Biochemist: The target is a DUF1697 domain-containing protein from Phyllobacteriaceae, and the binder is a 78-residue minibinder.

Target sequence: MTTYIVLFRGINVGGNKVVKMETLRTVLNKAGFTDVKTYIQSGNLVLTSNQTARRVGESISALFPTTFGFESRVSVRNIDEWNCMIAKNPYPGASDNPKSLHAVILDGDPTESALADFAGKASESESFTLRNRVLYLYTPDGFGTSKLALALDKVLKVPLTARNWRTVLTIQKMAAAI

Starting binder: EPTVTLEEFRKMSDADKLAVINAYYKDRPGAALIKKVFSMPLSEPEDILDKLENRFAANGLTLTLNGKTYTYKELFKQ

Co-folded model of the target and the binder:
Amino acid sequence: MTTYIVLFRGINVGGNKVVKMETLRTVLNKAGFTDVKTYIQSGNLVLTSNQTARRVGESISALFPTTFGFESRVSVRNIDEWNCMIAKNPYPGASDNPKSLHAVILDGDPTESALADFAGKASESESFTLRNRVLYLYTPDGFGTSKLALALDKVLKVPLTARNWRTVLTIQKMAAAI
Amino acid sequence: EPTVTLEEFRKMSDADKLAVINAYYKDRPGAALIKKVFSMPLSEPEDILDKLENRFAANGLTLTLNGKTYTYKELFKQ
Repeated sequence: MTTYIVLFRGINVGGNKVVKMETLRTVLNKAGFTDVKTYIQSGNLVLTSNQTARRVGESISALFPTTFGFESRVSVRNIDEWNCMIAKNPYPGASDNPKSLHAVILDGDPTESALADFAGKASESESFTLRNRVLYLYTPDGFGTSKLALALDKVLKVPLTARNWRTVLTIQKMAAAI
Repeated sequence: EPTVTLEEFRKMSDADKLAVINAYYKDRPGAALIKKVFSMPLSEPEDILDKLENRFAANGLTLTLNGKTYTYKELFKQ
């Protein structure tokens, strides 16, 4: 049995792509996943399975559109990967303002030229660090006004999903409790 | 137009606030600005609301709740 963190991208955004968390938990339980828990409505799940991360991702990706009528990107990490990501945070000062730090979970490796282009979008106060398919995005002057944050999808060109550091730590607590 | 009061709006979860704002602007001037916020890679209500507050401020956007019109200063709870 392995504890997995499962992230969906772009569900329940402003009344679009509506997914009831109770329905999602029920469907996953029926599919054989256990200890299924969700945090808020943005698609943060913890569950247990005997399957590999790849098989978990494939299974959930197959059942999601048949249940909800649309596709959503699924990212899967085990609890050890999640804990390691947190321990290796290169921006410890961001703990005082967890909305200034995001973990961008990558499901591919950006090219060197994409990373250079991305770096060119940063203001003087902004930084990022890429470690083991986690891009730590530091926006101390505000994520909502950041051109660097806005450039994530367009410039990196790999599958990605981002969570602010408050959510990252909440998922860690939730995963540790099952 | 939403029938909730400002006080009811302020008590909503961040996700519910987003749903109200998105529905309000579906067919109104400013819809493109609101829609663009939801195209970001982040799907967390807290981060989306921060972005929307900045858009409301920069573009003079408002929300009419139960017959009264409010600016970003009134909508986005301290």

What is the site like?

Structural biologist: It spans loops, strands and helices. The target offers a polar patch around Lys99, Arg163, Asn164, Arg166 and Thr167, a more hydrophobic stretch around Phe143, Leu150 and Leu152, and a loop carrying Val13 and Gly14. The binder meets these mainly through its fourth helix and the preceding loop. All structures and binding effects here are computed predictions, not experimental measurements.

Biochemist: What does Glu46His do in the binder's fourth helix?

Structural biologist: It is predicted to diminish binding greatly. Glu46 forms salt bridges with target Lys99 and Arg166 and a hydrogen bond with Asn164, whereas the histidine variant cannot be placed reliably. A mostly neutral ring is probably a poor substitute for a carboxylate between positive charges.

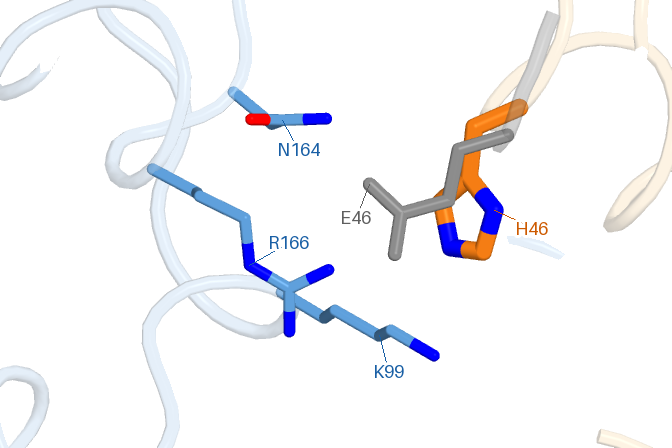
Glu46His with target Lys99, Asn164 and Arg166, showing the old side chain in gray, the new in orange and target residues in blue. These views use one predicted model apiece and draw its polar contacts as dashes; a bond that most other predictions lack is treated as absent in the text.

Biochemist: And Glu44Lys, in the preceding loop?

Structural biologist: That variant is predicted to bind far more weakly. Glu44 lies against target Arg163 and hydrogen-bonds to Asn164 and Thr167. No dependable arrangement emerges with lysine, whose side chain cannot accept hydrogen bonds and may be repelled by the nearby arginines. The starting design remains the parent sequence.

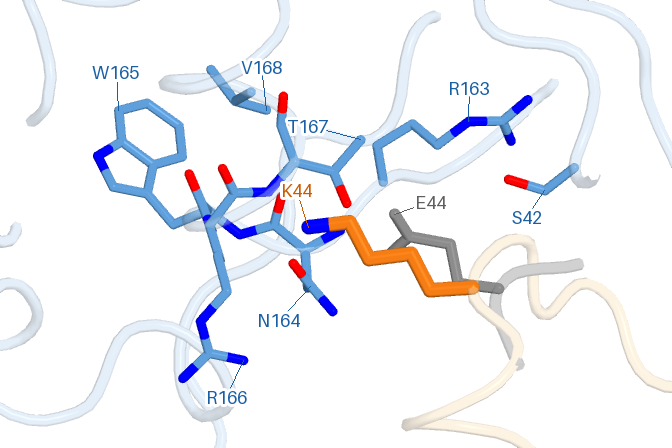
Glu44Lys laid onto the earlier pose, with target residues including Arg163, Asn164, Arg166 and Thr167.

Biochemist: What about Leu42Gly in the same loop?

Structural biologist: Predicted binding is essentially unchanged. Leucine's packing against target His102, Phe143 and Ala162 gives way to a backbone hydrogen bond with Ala162. Contacts appear elsewhere, including binder Met40 against target Leu150, and may compensate. The parent sequence keeps leucine.

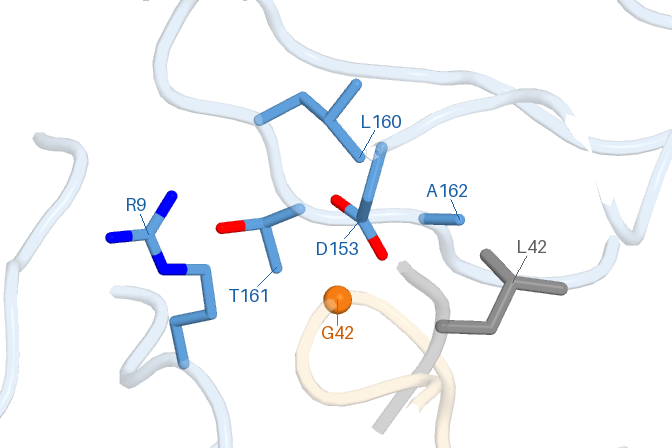
Leu42Gly, with the old binder laid onto the new pose, near target Arg9, Asp153, Leu160, Thr161 and Ala162.

Biochemist: How does Leu42Asp compare with the parent sequence?

Structural biologist: It is predicted to bind more weakly, and its position on the target is uncertain. Since glycine is tolerated, losing leucine's bulk is unlikely to be the whole reason. More plausibly, burying a charge beside target Phe143 and Ala162 is costly.

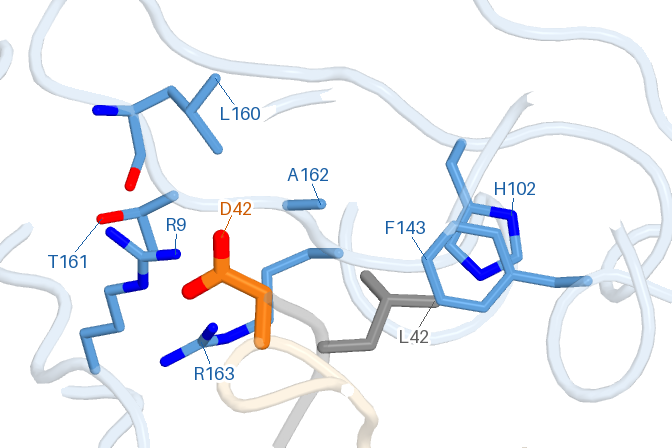
Leu42Asp with target residues including His102, Phe143 and Ala162.

Biochemist: What happens with Phe38Tyr and Asp50Gln together?

Structural biologist: The pair is predicted to diminish binding. In the parent sequence, Phe38 in the third helix rests on target Val13 and Gly14, while Asp50 in the fourth forms a salt bridge with target Lys99. The variant yields no trustworthy pose. The added hydroxyl, the lost charge or both could be responsible.

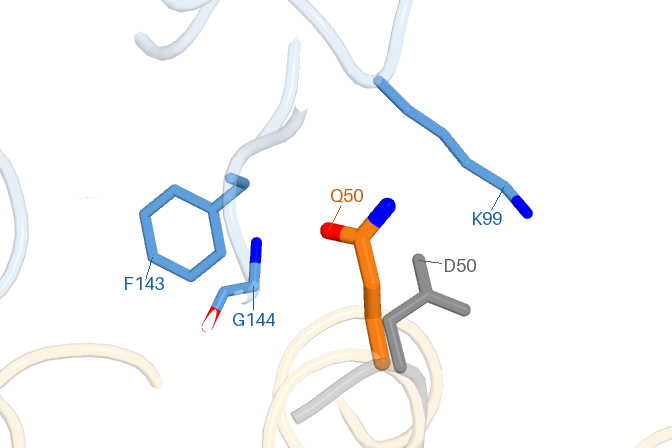
Asp50Gln with target Lys99, Phe143 and Gly144.

Biochemist: And Glu44Asp?

Structural biologist: It is predicted to leave binding about the same. The shorter acid still hydrogen-bonds to target Thr167 and the backbone of Asn164, though it no longer packs against Thr167. Set beside the lysine result, this suggests that the carboxylate matters more than its reach. The parent sequence stays as it is.

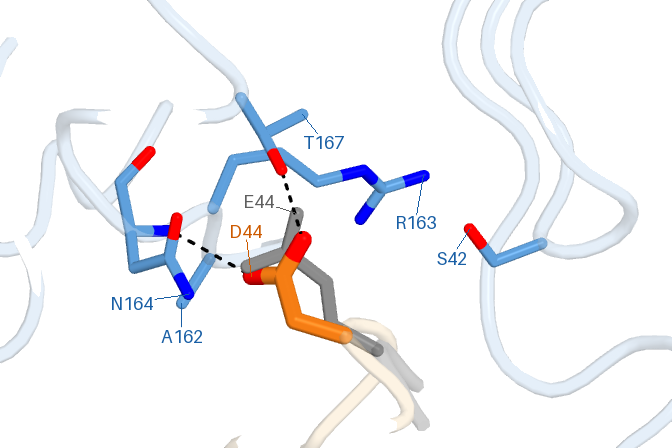
Glu44Asp with target Ser42, Ala162, Arg163, Asn164 and Thr167.

Biochemist: What does Leu18Phe do in the second helix?

Structural biologist: It makes no appreciable difference to predicted binding and is not kept. Leucine only grazes target Gly14, and phenylalanine merely brushes Asn12 and Gly15, so this position seems peripheral.

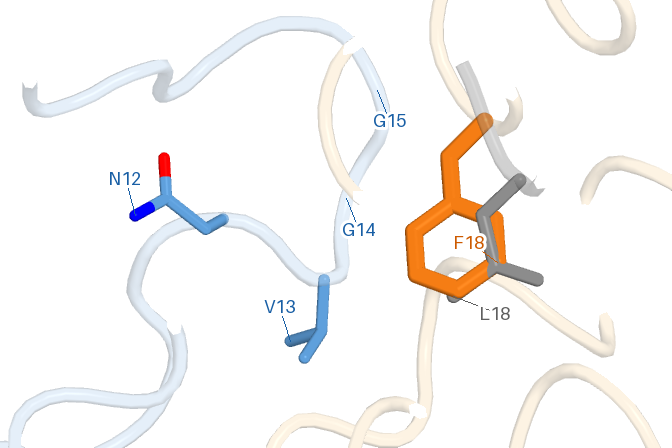
Leu18Phe with target Asn12, Val13, Gly14 and Gly15.

Biochemist: How about Ser43Met in the loop with Lys51Trp in the fourth helix?

Structural biologist: This variant is predicted to bind about as tightly as the parent sequence. Met43 trades serine's hydrogen bond to target Arg163 for packing against Phe143 and Gly144. Trp51 lies against target Gly144 and Thr145, without lysine's hydrogen bond to the Gly144 backbone. The binder also shifts, so gains and losses may cancel. Neither mutation is retained.

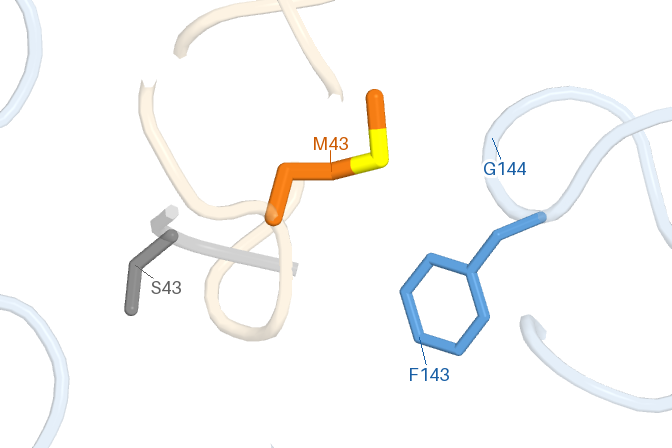
Ser43Met, with the old binder laid onto the new pose, near target Phe143 and Gly144.

Biochemist: And Lys51Ile?

Structural biologist: This mutation is predicted to boost binding. Isoleucine gives up the hydrogen bond to target Gly144 but packs against Phe143, Gly144 and Leu150. A compact hydrophobic side chain probably suits that surface better than a flexible, charged one. Elsewhere, binder Asn22 and Ser39 gain hydrogen bonds to target Asn16 and Arg9, respectively. This variant becomes the parent sequence.

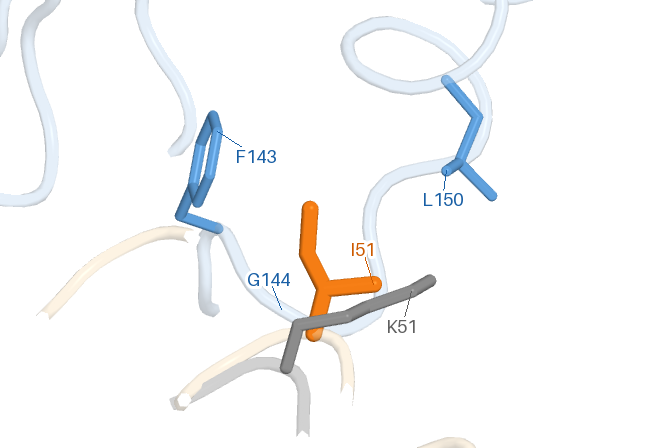
Lys51Ile with target Phe143, Gly144 and Leu150.

Biochemist: What does Met40Pro do in the binder's loop?

Structural biologist: The variant is predicted to bind more weakly. Methionine rests against target Leu150, whereas proline meets Arg9 instead, and the new hydrogen bonds from binder Asn22 and Ser39 disappear. Proline may both lack the reach and constrain the loop unfavorably, so methionine stays.

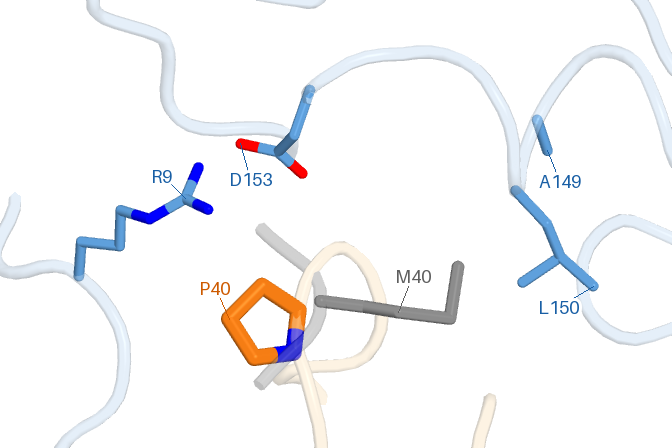
Met40Pro with target Arg9, Ala149, Leu150 and Asp153.

Biochemist: What about Lys36Arg in the third helix, combined with Glu44Asp?

Structural biologist: Together they are predicted to boost binding, and both enter the parent sequence. Lys36 has no persistent contact, while Arg36 lies against target Lys154, despite their like charges. Asp44 keeps the hydrogen bonds to target Asn164 and Thr167 but packs less extensively. These contacts do not explain the gain. Glu44Asp alone is neutral in a different background, so neither mutation can take the credit.

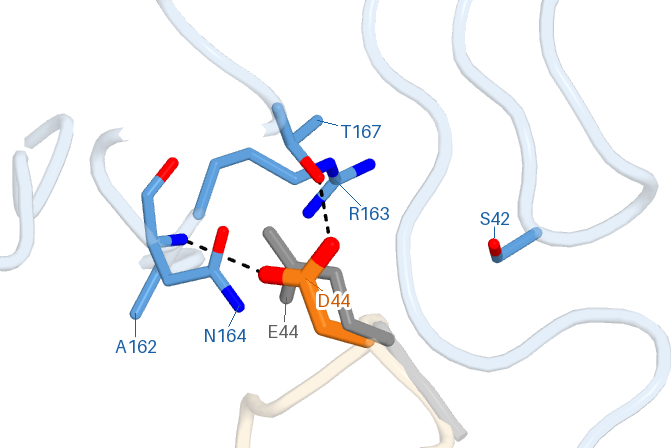
Glu44Asp in the paired variant, with target Ser42, Ala162, Arg163, Asn164 and Thr167.

Biochemist: How does Met40Pro fare in this parent sequence?

Structural biologist: Again it is predicted to diminish binding. The contact with target Leu150 goes, and proline now finds no lasting partner. Binder Ser43 also loses its backbone hydrogen bond to target Ser42, consistent with a disturbed loop.

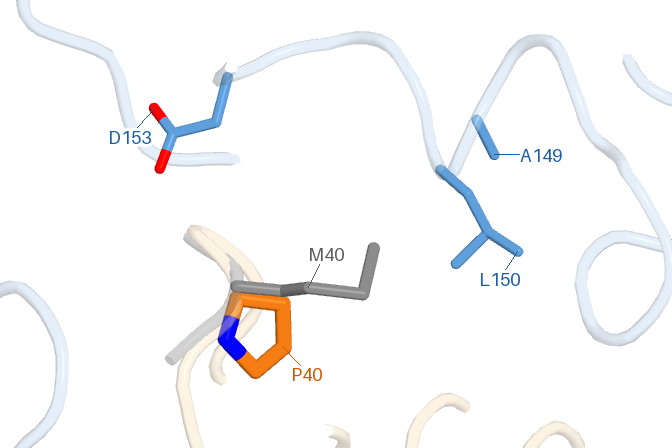
Met40Pro with target Ala149, Leu150 and Asp153.

Biochemist: And Pro41Ala, next door?

Structural biologist: That variant is predicted to bind more weakly. Pro41 sits against target Asp153 and Leu160, with a backbone hydrogen bond to Ala162. Alanine still touches Leu160, but its backbone bonds to Asp153 instead. The proline ring may hold the loop in a shape that matches the target's strand.

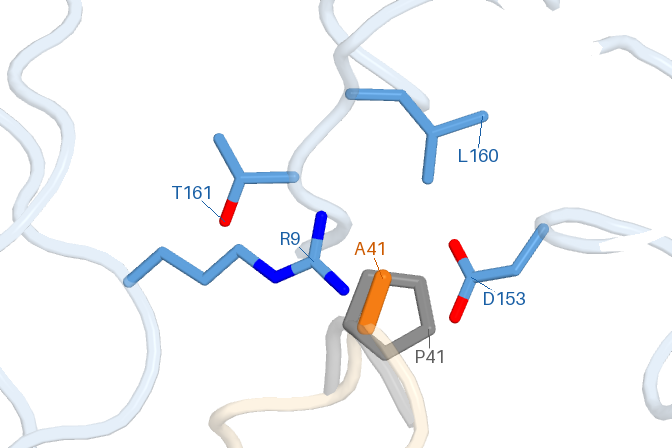
Pro41Ala with target Arg9, Asp153, Leu160 and Thr161.

Biochemist: What does Asn54Asp do in the fourth helix?

Structural biologist: Predicted binding stays level. Asparagine contacts target Gly144 and Thr145, and aspartate only Thr145. Meanwhile, binder Asp50 exchanges its contacts with target Gly144 for a salt bridge to Lys99, perhaps an even trade. Asn54 stays.

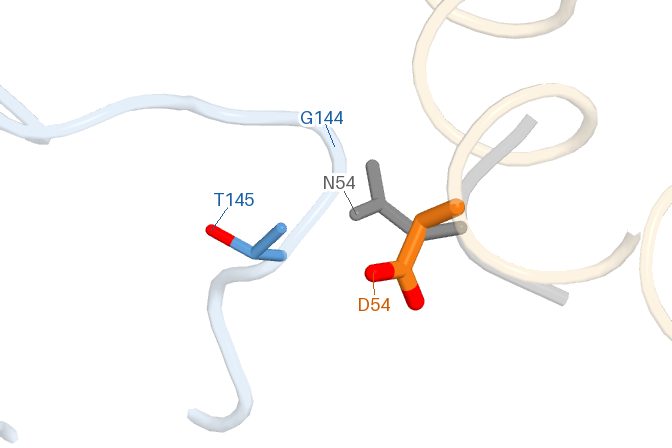
Asn54Asp with target Gly144 and Thr145.

Biochemist: And Arg55Phe, one residue along?

Structural biologist: This variant is predicted to bind more tightly and becomes the parent sequence. Arginine scarcely reaches target Leu150, whereas phenylalanine packs against it, plausibly a better hydrophobic match. Binder Ile51 loses touch with Leu150, but binder Met40 and Pro41 gain contacts with target Ala149 and Leu152, respectively.

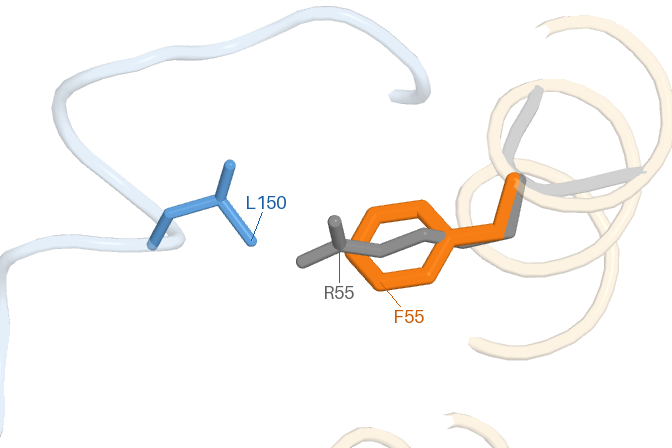
Arg55Phe with target Leu150.

Biochemist: What happens with Met40Tyr?

Structural biologist: It is predicted to diminish binding sharply. Methionine contacts target Ala149 and Leu150, while tyrosine keeps only Leu150, and the hydrogen bonds to target Asn16 and Arg9 are lost. Together with the proline results, this suggests that the position suits a flexible hydrophobic chain better than a rigid ring.

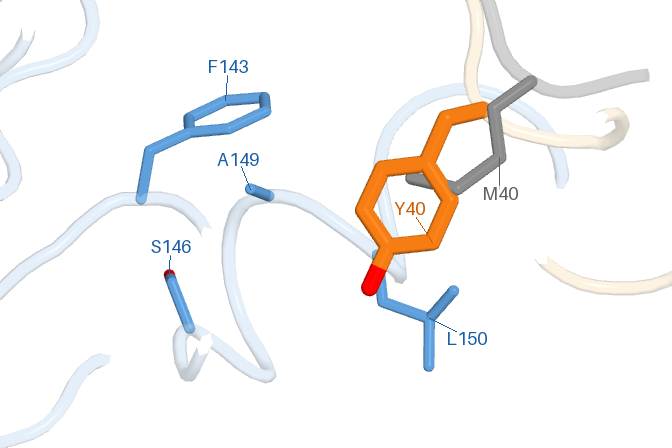
Met40Tyr with target Phe143, Ser146, Ala149 and Leu150.

Biochemist: And Phe55Tyr?

Structural biologist: With tyrosine, the design is predicted to bind more weakly. The ring now only skims target Leu150, and binder Met40 loses its contact with target Ala149. Like arginine, tyrosine has a polar tip that may prefer water to this surface, so phenylalanine stays.

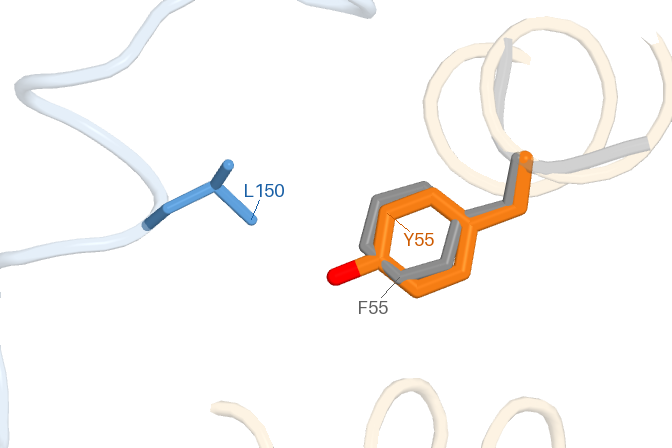
Phe55Tyr with target Leu150.

Biochemist: Which design is best overall?

Structural biologist: The one carrying Lys36Arg, Glu44Asp, Lys51Ile and Arg55Phe. It is predicted to bind far more tightly than the starting design, and its interface is modelled with confidence.

Its sequence is: EPTVTLEEFRKMSDADKLAVINAYYKDRPGAALIKRVFSMPLSDPEDILDILENFFAANGLTLTLNGKTYTYKELFKQ

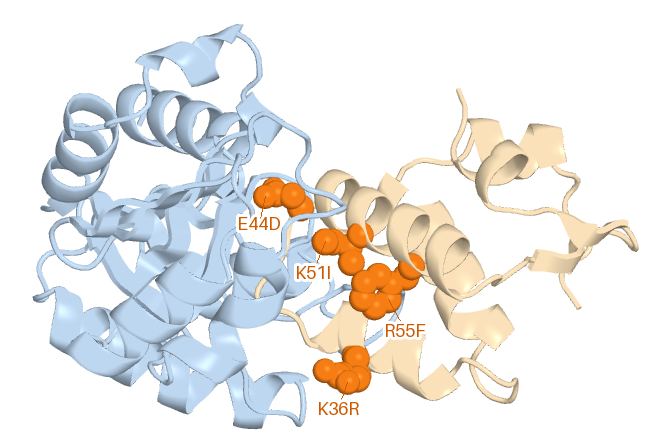
The whole final complex, with the target in pale blue, the binder in pale orange and side chains that differ from the start as orange spheres.

Biochemist: So what does this target want from a binder?

Structural biologist: The predictions favor acids facing its polar patch: aspartate or glutamate at binder position 44 for target Asn164 and Thr167, and glutamate at 46 between target Lys99 and Arg166. Binder Asp47 and Asp50 extend that network, while Asn22 and Phe38 meet the target's Gly14 loop, though no variant isolates their contributions.

Around target Phe143 and Leu150, the predictions favor nonpolar binder side chains of particular shapes: compact isoleucine at 51, phenylalanine at 55 and flexible methionine at 40, with proline at 41 against the neighboring strand. They argue against lysine at 44, histidine at 46, aspartate at 42, alanine at 41, proline or tyrosine at 40, and a polar tip at 55.